Side-chain replacements in a minibinder against TfoX

The starting design is a helical minibinder of 86 residues that rests its second and third helices against the competence protein TfoX from Bacteroidota, or possibly one domain of it. All structures and changes in binding described here come from calculation, and none is a laboratory measurement.

Target sequence: MEELSKLPNIGKTLAEKLVLIGIENASQLRNTGTENVFIRLKTVDKDACINMLCAIEGAILGIRWHDLEKVRKEELKAFFRMTNIS

Starting binder: SAIEQIDAAVEVAKRIIAGLPPDSDDAKSLKIQLESFKDLRRMFEARQARLAAVDGGSEEGRELRSELATLERYLERQLRDLRELQ

Co-folded model of the target and the binder:
């Protein structure tokens, strides 16, 4: 199983938060999926931001978040706004 | 409806989980996804209820419809992924 810390965009702080929600490795991260992971992350980090959402997507794809396709970035931004409305 | 689709997806996920080793990565990932579906259902319900209470032609009504469309696209992806596990 590939460790989270070996994925792009995932530093120690984000990796620790992922472990808190039950994601311990790259396989679990990929299988759970970006949006599902982010929803759970917001339960333990109220300051979870759009950059963190994009970082997760990039990590799953194996690319830096800045290299995400424009259409996908816009989808994630729309999703992020939705998660911030109560 | 999207609520019916979410409820169906939750039941499918529960059945898949029941057939997996409890500590497997797949089971752990699906349990996280199941919790995310429950959160998504709540987000969907809140917006549908608010949309029913406001003028659909208002700025708030248009924003709510846009947010629901984002949720629907995300749900379609989740249903596709879940079907592939079956």
């Amino acid at each position: 199983m590939e460790e989270l810390s070996k994925l792009p965009n995932i530093g120690k702080t984000l990796a620790e938060k992922l472990v808190l929600i039950g994601i311990e490795n790259a396989s679990q991260l990929r299988n759970t999926g970006t949006e599902n992971v982010f929803i759970r992350l917001k339960t333990v980090d109220k300051d979870a931001c759009i950059n963190m959402l994009c970082a997760i997507e990039g990590a799953i794809l194996g690319i830096r978040w800045h290299d995400l396709e424009k259409v996908r970035k816009e989808e994630l931004k729309a999703f992020f706004r939705m998660t911030n409305i109560s | 409806s999207a609520i019916e689709q979410i409820d169906a997806a939750v039941e499918v996920a529960k059945r898949i989980i029941a057939g997996l080793p409890p500590d497997s990565d797949d089971a752990k990932s699906l349990k996280i996804q199941l919790e995310s579906f429950k959160d998504l259902r709540r987000m969907f319900e809140a917006r549908q209820a608010r949309l029913a209470a406001v003028d659909g032609g208002s700025e708030e009504g248009r924003e709510l419809r846009s947010e629901l469309a984002t949720l629907e696209r995300y749900l379609e992806r989740q249903l596709r992924d879940l079907r592939e596990l079956q």

The binder's helix 2 runs from the target's E24, N25 and Q28, past its N36, I39 and R40, to its M82 and I85. Helix 3 lies alongside, meeting the target's E35, N36, A78, F79 and M82. Each variant makes one replacement in the parent, the best design up to that point, and is compared with it.

S36Q, in the middle of helix 2, is disfavored by the calculation. The parent's serine hydrogen-bonds to the backbone of target N36 and lies against that residue and I39. With glutamine, the complex has no reliable predicted arrangement, which suggests that a longer side chain lacks room here.

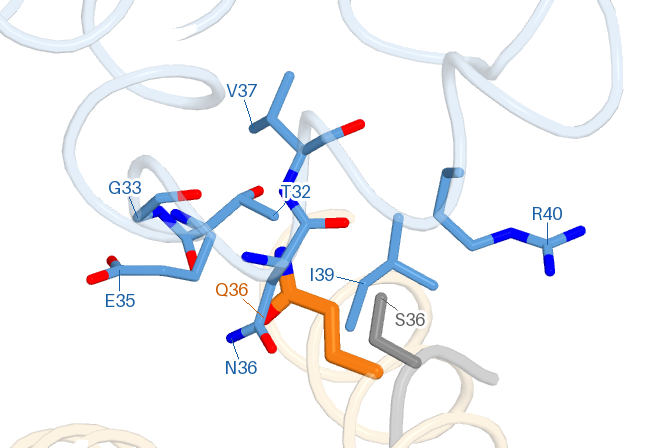
S36Q overlaid on the parent's pose near target N36, I39 and R40, with the old side chain gray, the new one orange and target residues blue. These views use one predicted model apiece and draw its polar contacts as dashes; the text goes by what most predictions agree on, which may be fewer bonds.

I32V, a turn earlier on helix 2, is far superior by the score. Isoleucine contacts target G22, I23, T32 and R40, and valine, one carbon smaller, keeps all but R40. Nearby, binder D25 gains a hydrogen bond to target Q28, binder S29 trades its bond to the Q28 backbone for packing, and binder S36 reaches target R40. The smaller hydrophobic group may let the helix settle more comfortably. This variant becomes the parent.

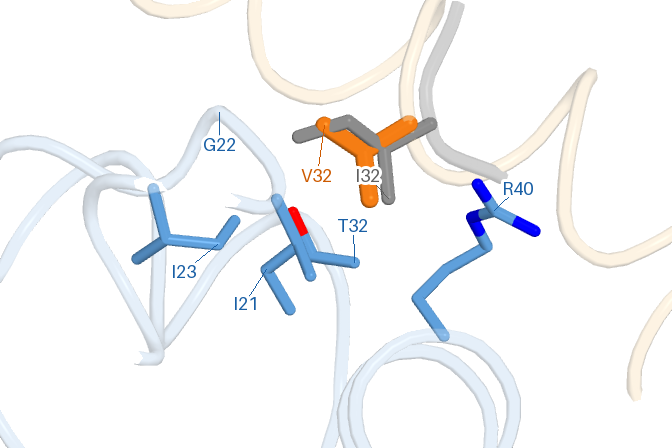
I32V beside target G22, I23, T32 and R40.

The calculation strongly disfavors D39Q, also on helix 2. Aspartate lies against target I39 and forms a salt bridge with target R40, whereas the glutamine variant cannot be placed with confidence. Losing the negative charge opposite that arginine is a likely cause, though the added length could also matter.

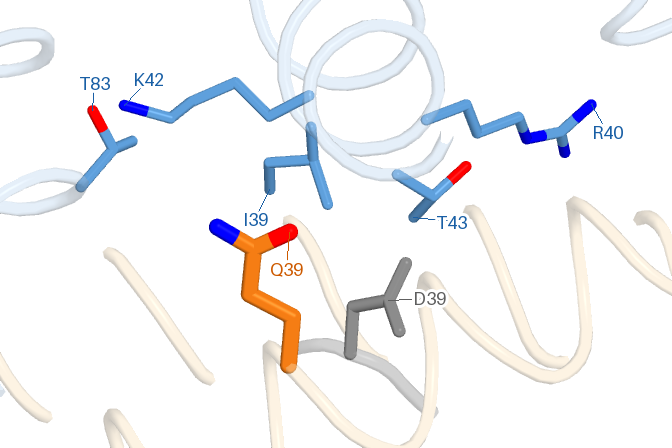
D39Q near target I39, R40 and T43.

E67H, on helix 3, is strongly favored. Glutamate only grazes target M82, while histidine rests against R81, M82 and I85. Binder L40 also picks up target I39, although binder R47 stops packing against the M82 side of the site. A compact ring plausibly covers this largely nonpolar patch better than a flexible acid. H67 joins V32 in the parent.

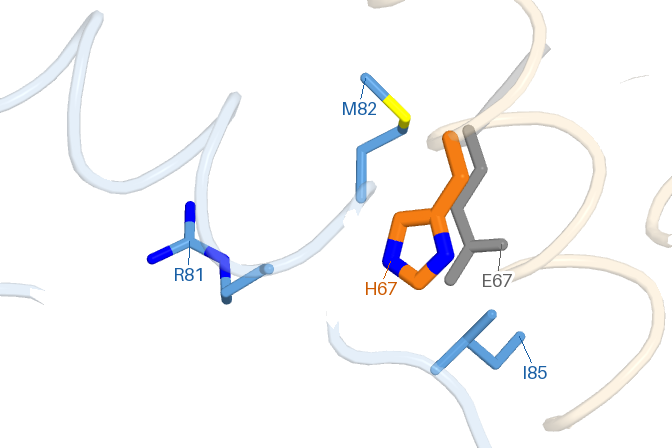
E67H beside target R81, M82 and I85.

Y74H, further along helix 3, leaves the score about level. Histidine preserves tyrosine's packing with target E35 and F79 and a hydrogen bond to N36, but gives up the bond to that residue's backbone. Neighboring contacts shift both ways, with binder T70 reaching target F79 and binder M43 moving from target M82 to I39. A smaller polar ring seems able to do much the same job, and the parent keeps tyrosine.

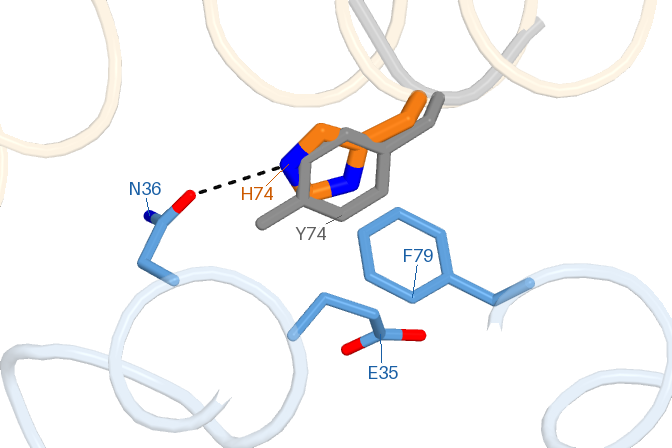
Y74H among target E35, N36 and F79.

H67Y is inferior by the score. Tyrosine touches the same target residues as histidine, R81, M82 and I85, so the contacts do not explain the difference.

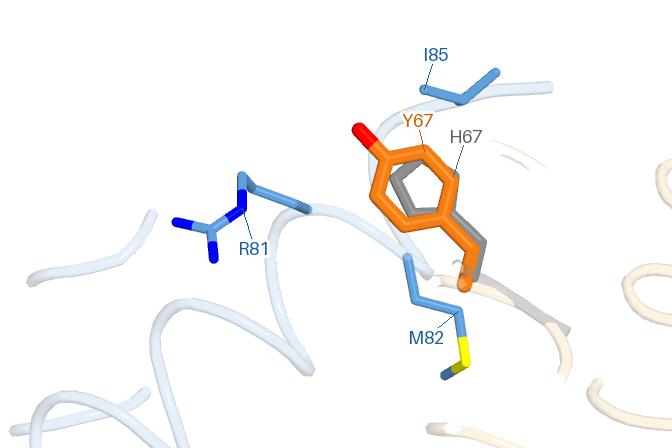
H67Y next to target R81, M82 and I85.

With R47H, late in helix 2, the calculation shows no clear preference. Both side chains hydrogen-bond to the backbone of target M82 and touch I85, and histidine adds packing against M82. The positive charge appears dispensable when that bond survives. Arginine stays in the parent.

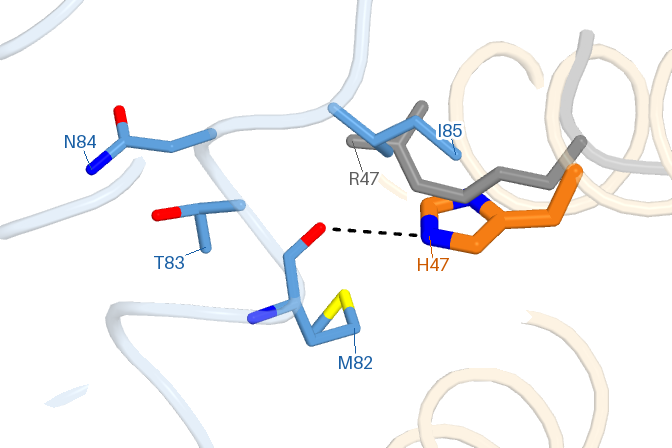
R47H near target M82, T83, N84 and I85.

D26E, early in helix 2, is neither favored nor disfavored. The aspartate's hydrogen bond to target N31 dwindles to a glancing contact with the longer glutamate, while binder D25 gains a hydrogen bond to target S27. Either the bond to N31 contributes little or the new one makes up for it. The replacement is not kept.

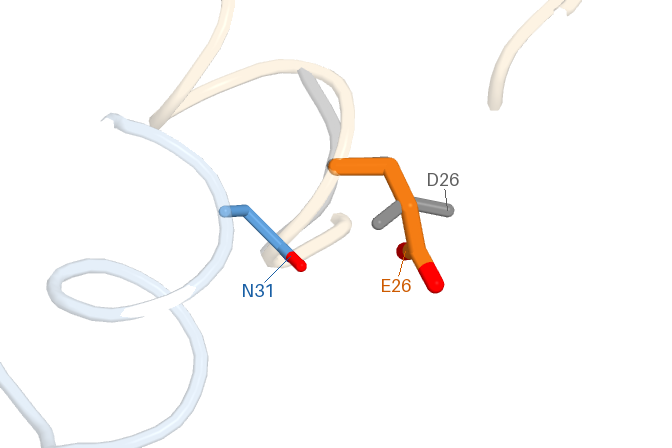
D26E opposite target N31.

S36K is far inferior to the parent by the score. The serine now sits against target N36, I39 and R40, with a hydrogen bond to N36, and lysine yields no dependable model of the complex. As with glutamine, crowding is a reasonable inference, perhaps worsened by a positive charge close to target R40.

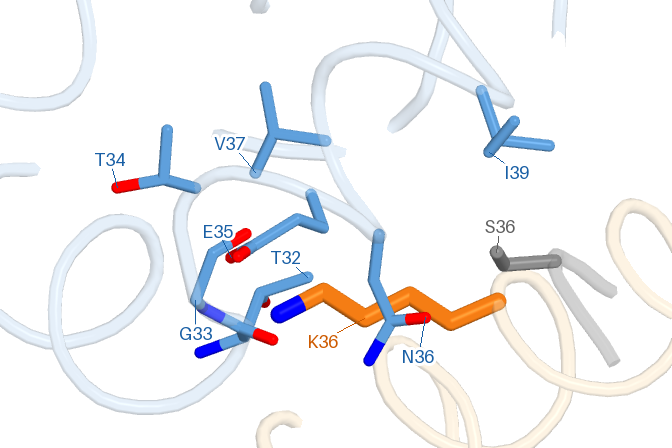
S36K overlaid on the parent's pose near target T32, N36 and I39.

S29F, on helix 2, is heavily disfavored. Serine fits against target Q28, N31 and T32, and with phenylalanine the binder's position becomes uncertain. The helix probably passes too close to this polar surface to admit a bulky ring.

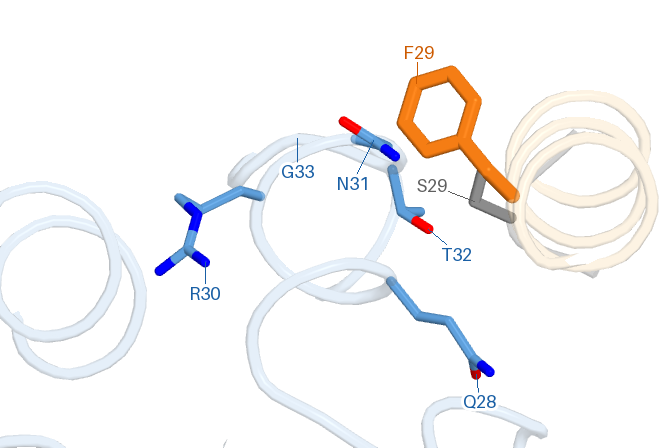
S29F overlaid on the parent's pose beside target Q28, N31 and T32.

D26N makes little difference to the score. Asparagine retains the hydrogen bond to target N31, and the only loss is binder K28's packing against target E24. Taken with D26E, this suggests that the position is tolerant and needs no charge. The parent retains aspartate.

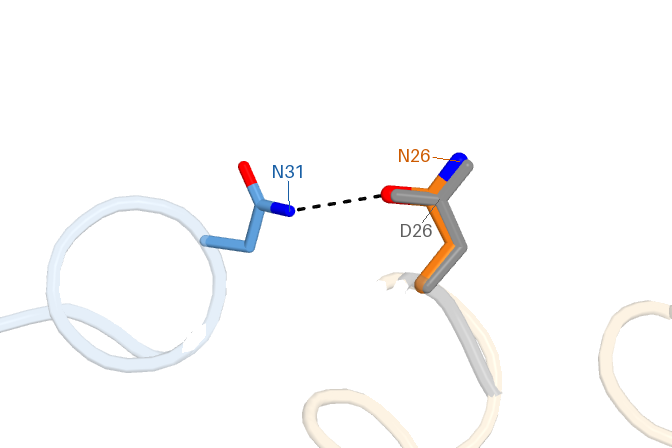
D26N opposite target N31.

D39K is strongly disfavored by the calculation. It puts a positive group where aspartate pairs with target R40, and no trustworthy arrangement results. Repulsion may contribute, but neutral glutamine also fares badly, so the shared explanation is more likely the loss of a short acidic partner for the arginine.

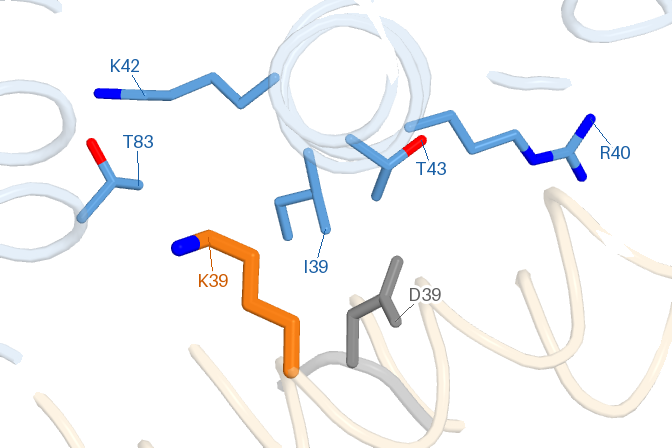
D39K near target I39, R40 and K42.

By the score, Y74R is much inferior. Tyrosine packs against target E35 and F79 while hydrogen-bonding to N36, and the arginine variant has no well-defined placement, despite the chance to pair with E35. Since histidine is tolerated, a ring may be what this site needs.

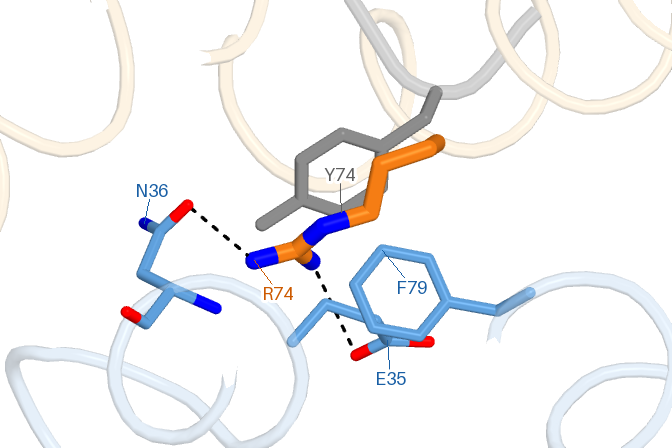
Y74R among target E35, N36 and F79.

The calculation disfavors H67D. Aspartate forms a salt bridge with target R81 and still touches M82, but loses histidine's contact with I85. The charge pair apparently does not make up for poorer coverage of the patch, in keeping with the lower standing of the original glutamate.

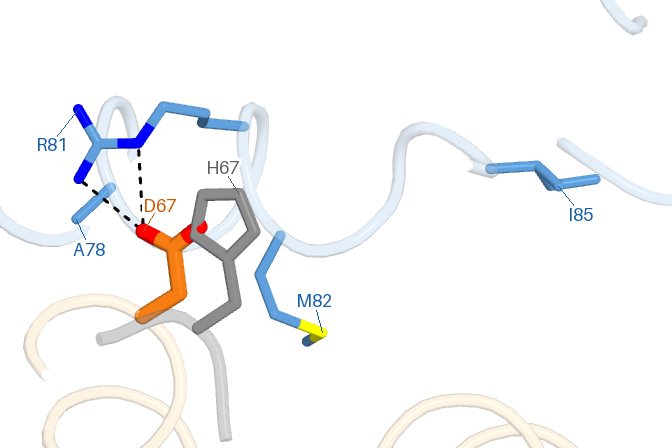
H67D beside target R81, M82 and I85.

S36N is disfavored by a wide margin. Asparagine hydrogen-bonds to target R40 and the backbone of target N36, and keeps serine's packing with I39 and R40. The early part of helix 2 rearranges, however: binder D25 loses its bonds to target N25 and Q28, while binder D25 and S29 form new ones around target N31 and T32. Even a modest enlargement may displace the helix, which would fit the results for glutamine and lysine.

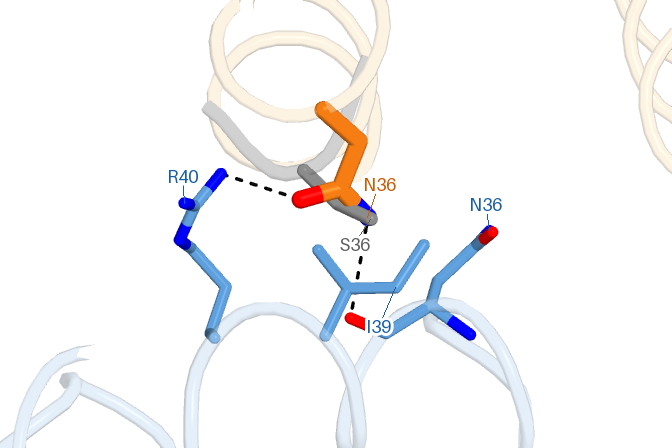
S36N against target N36, I39 and R40.

H67L comes out inferior by the score. Leucine keeps target R81 and M82 but, unlike histidine, misses I85. Hydrophobicity alone does not seem sufficient, and because tyrosine reaches I85 and is also disfavored, histidine's particular size and polarity may matter.

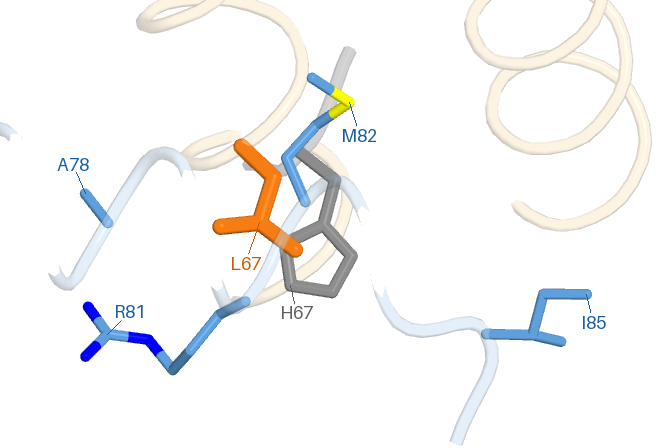
H67L next to target R81, M82 and I85.

V32W is strongly disfavored. In the current parent, valine nestles against target G22, I23, T32 and R40, while tryptophan leaves the predicted complex unreliable. Together with valine's advantage over isoleucine, this points to a shallow site with little spare room.

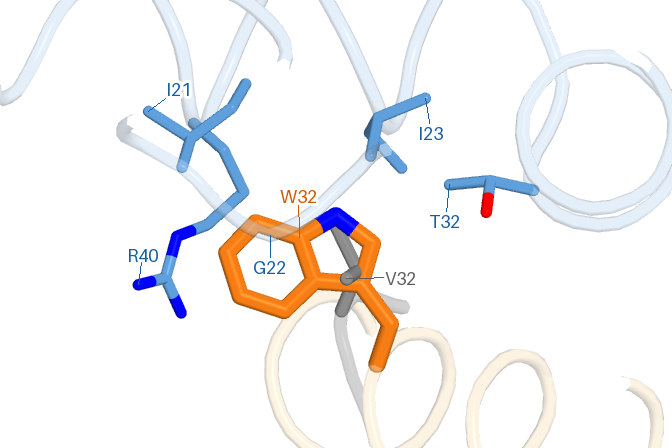
V32W beside target G22, I23, T32 and R40.

The best design overall carries I32V and E67H. It is far superior to the starting design by the score, and its interface is predicted with confidence.

Final binder: SAIEQIDAAVEVAKRIIAGLPPDSDDAKSLKVQLESFKDLRRMFEARQARLAAVDGGSEEGRELRSHLATLERYLERQLRDLRELQ

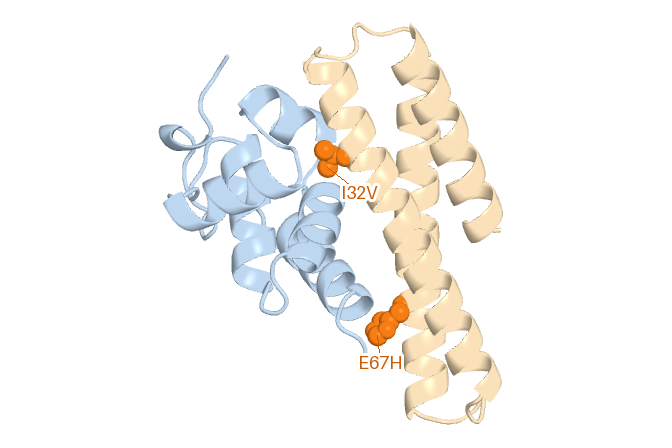
The final complex, with the target pale blue, the binder pale orange and the side chains at binder positions 32 and 67 as orange spheres.

Against this target, the predictions favor small side chains where helix 2 runs close to the surface: serine at binder position 29 against target Q28, N31 and T32, valine at 32 against target G22, I23 and T32, and serine at 36 against target N36 and I39. Every enlargement tried at these positions is disfavored, even one that offers new hydrogen bonds. Binder position 39 does best with aspartate facing target R40, and glutamine and lysine should be avoided there.

On helix 3, the predictions favor histidine at binder position 67, covering target R81, M82 and I85, over tyrosine, leucine or either acid. Position 74 suits a ring that can hydrogen-bond to target N36 while packing against E35 and F79, so tyrosine or histidine serves and arginine is best avoided. Binder positions 26 and 47 accept the polar replacements tried with little predicted change, and look like the safer places to vary.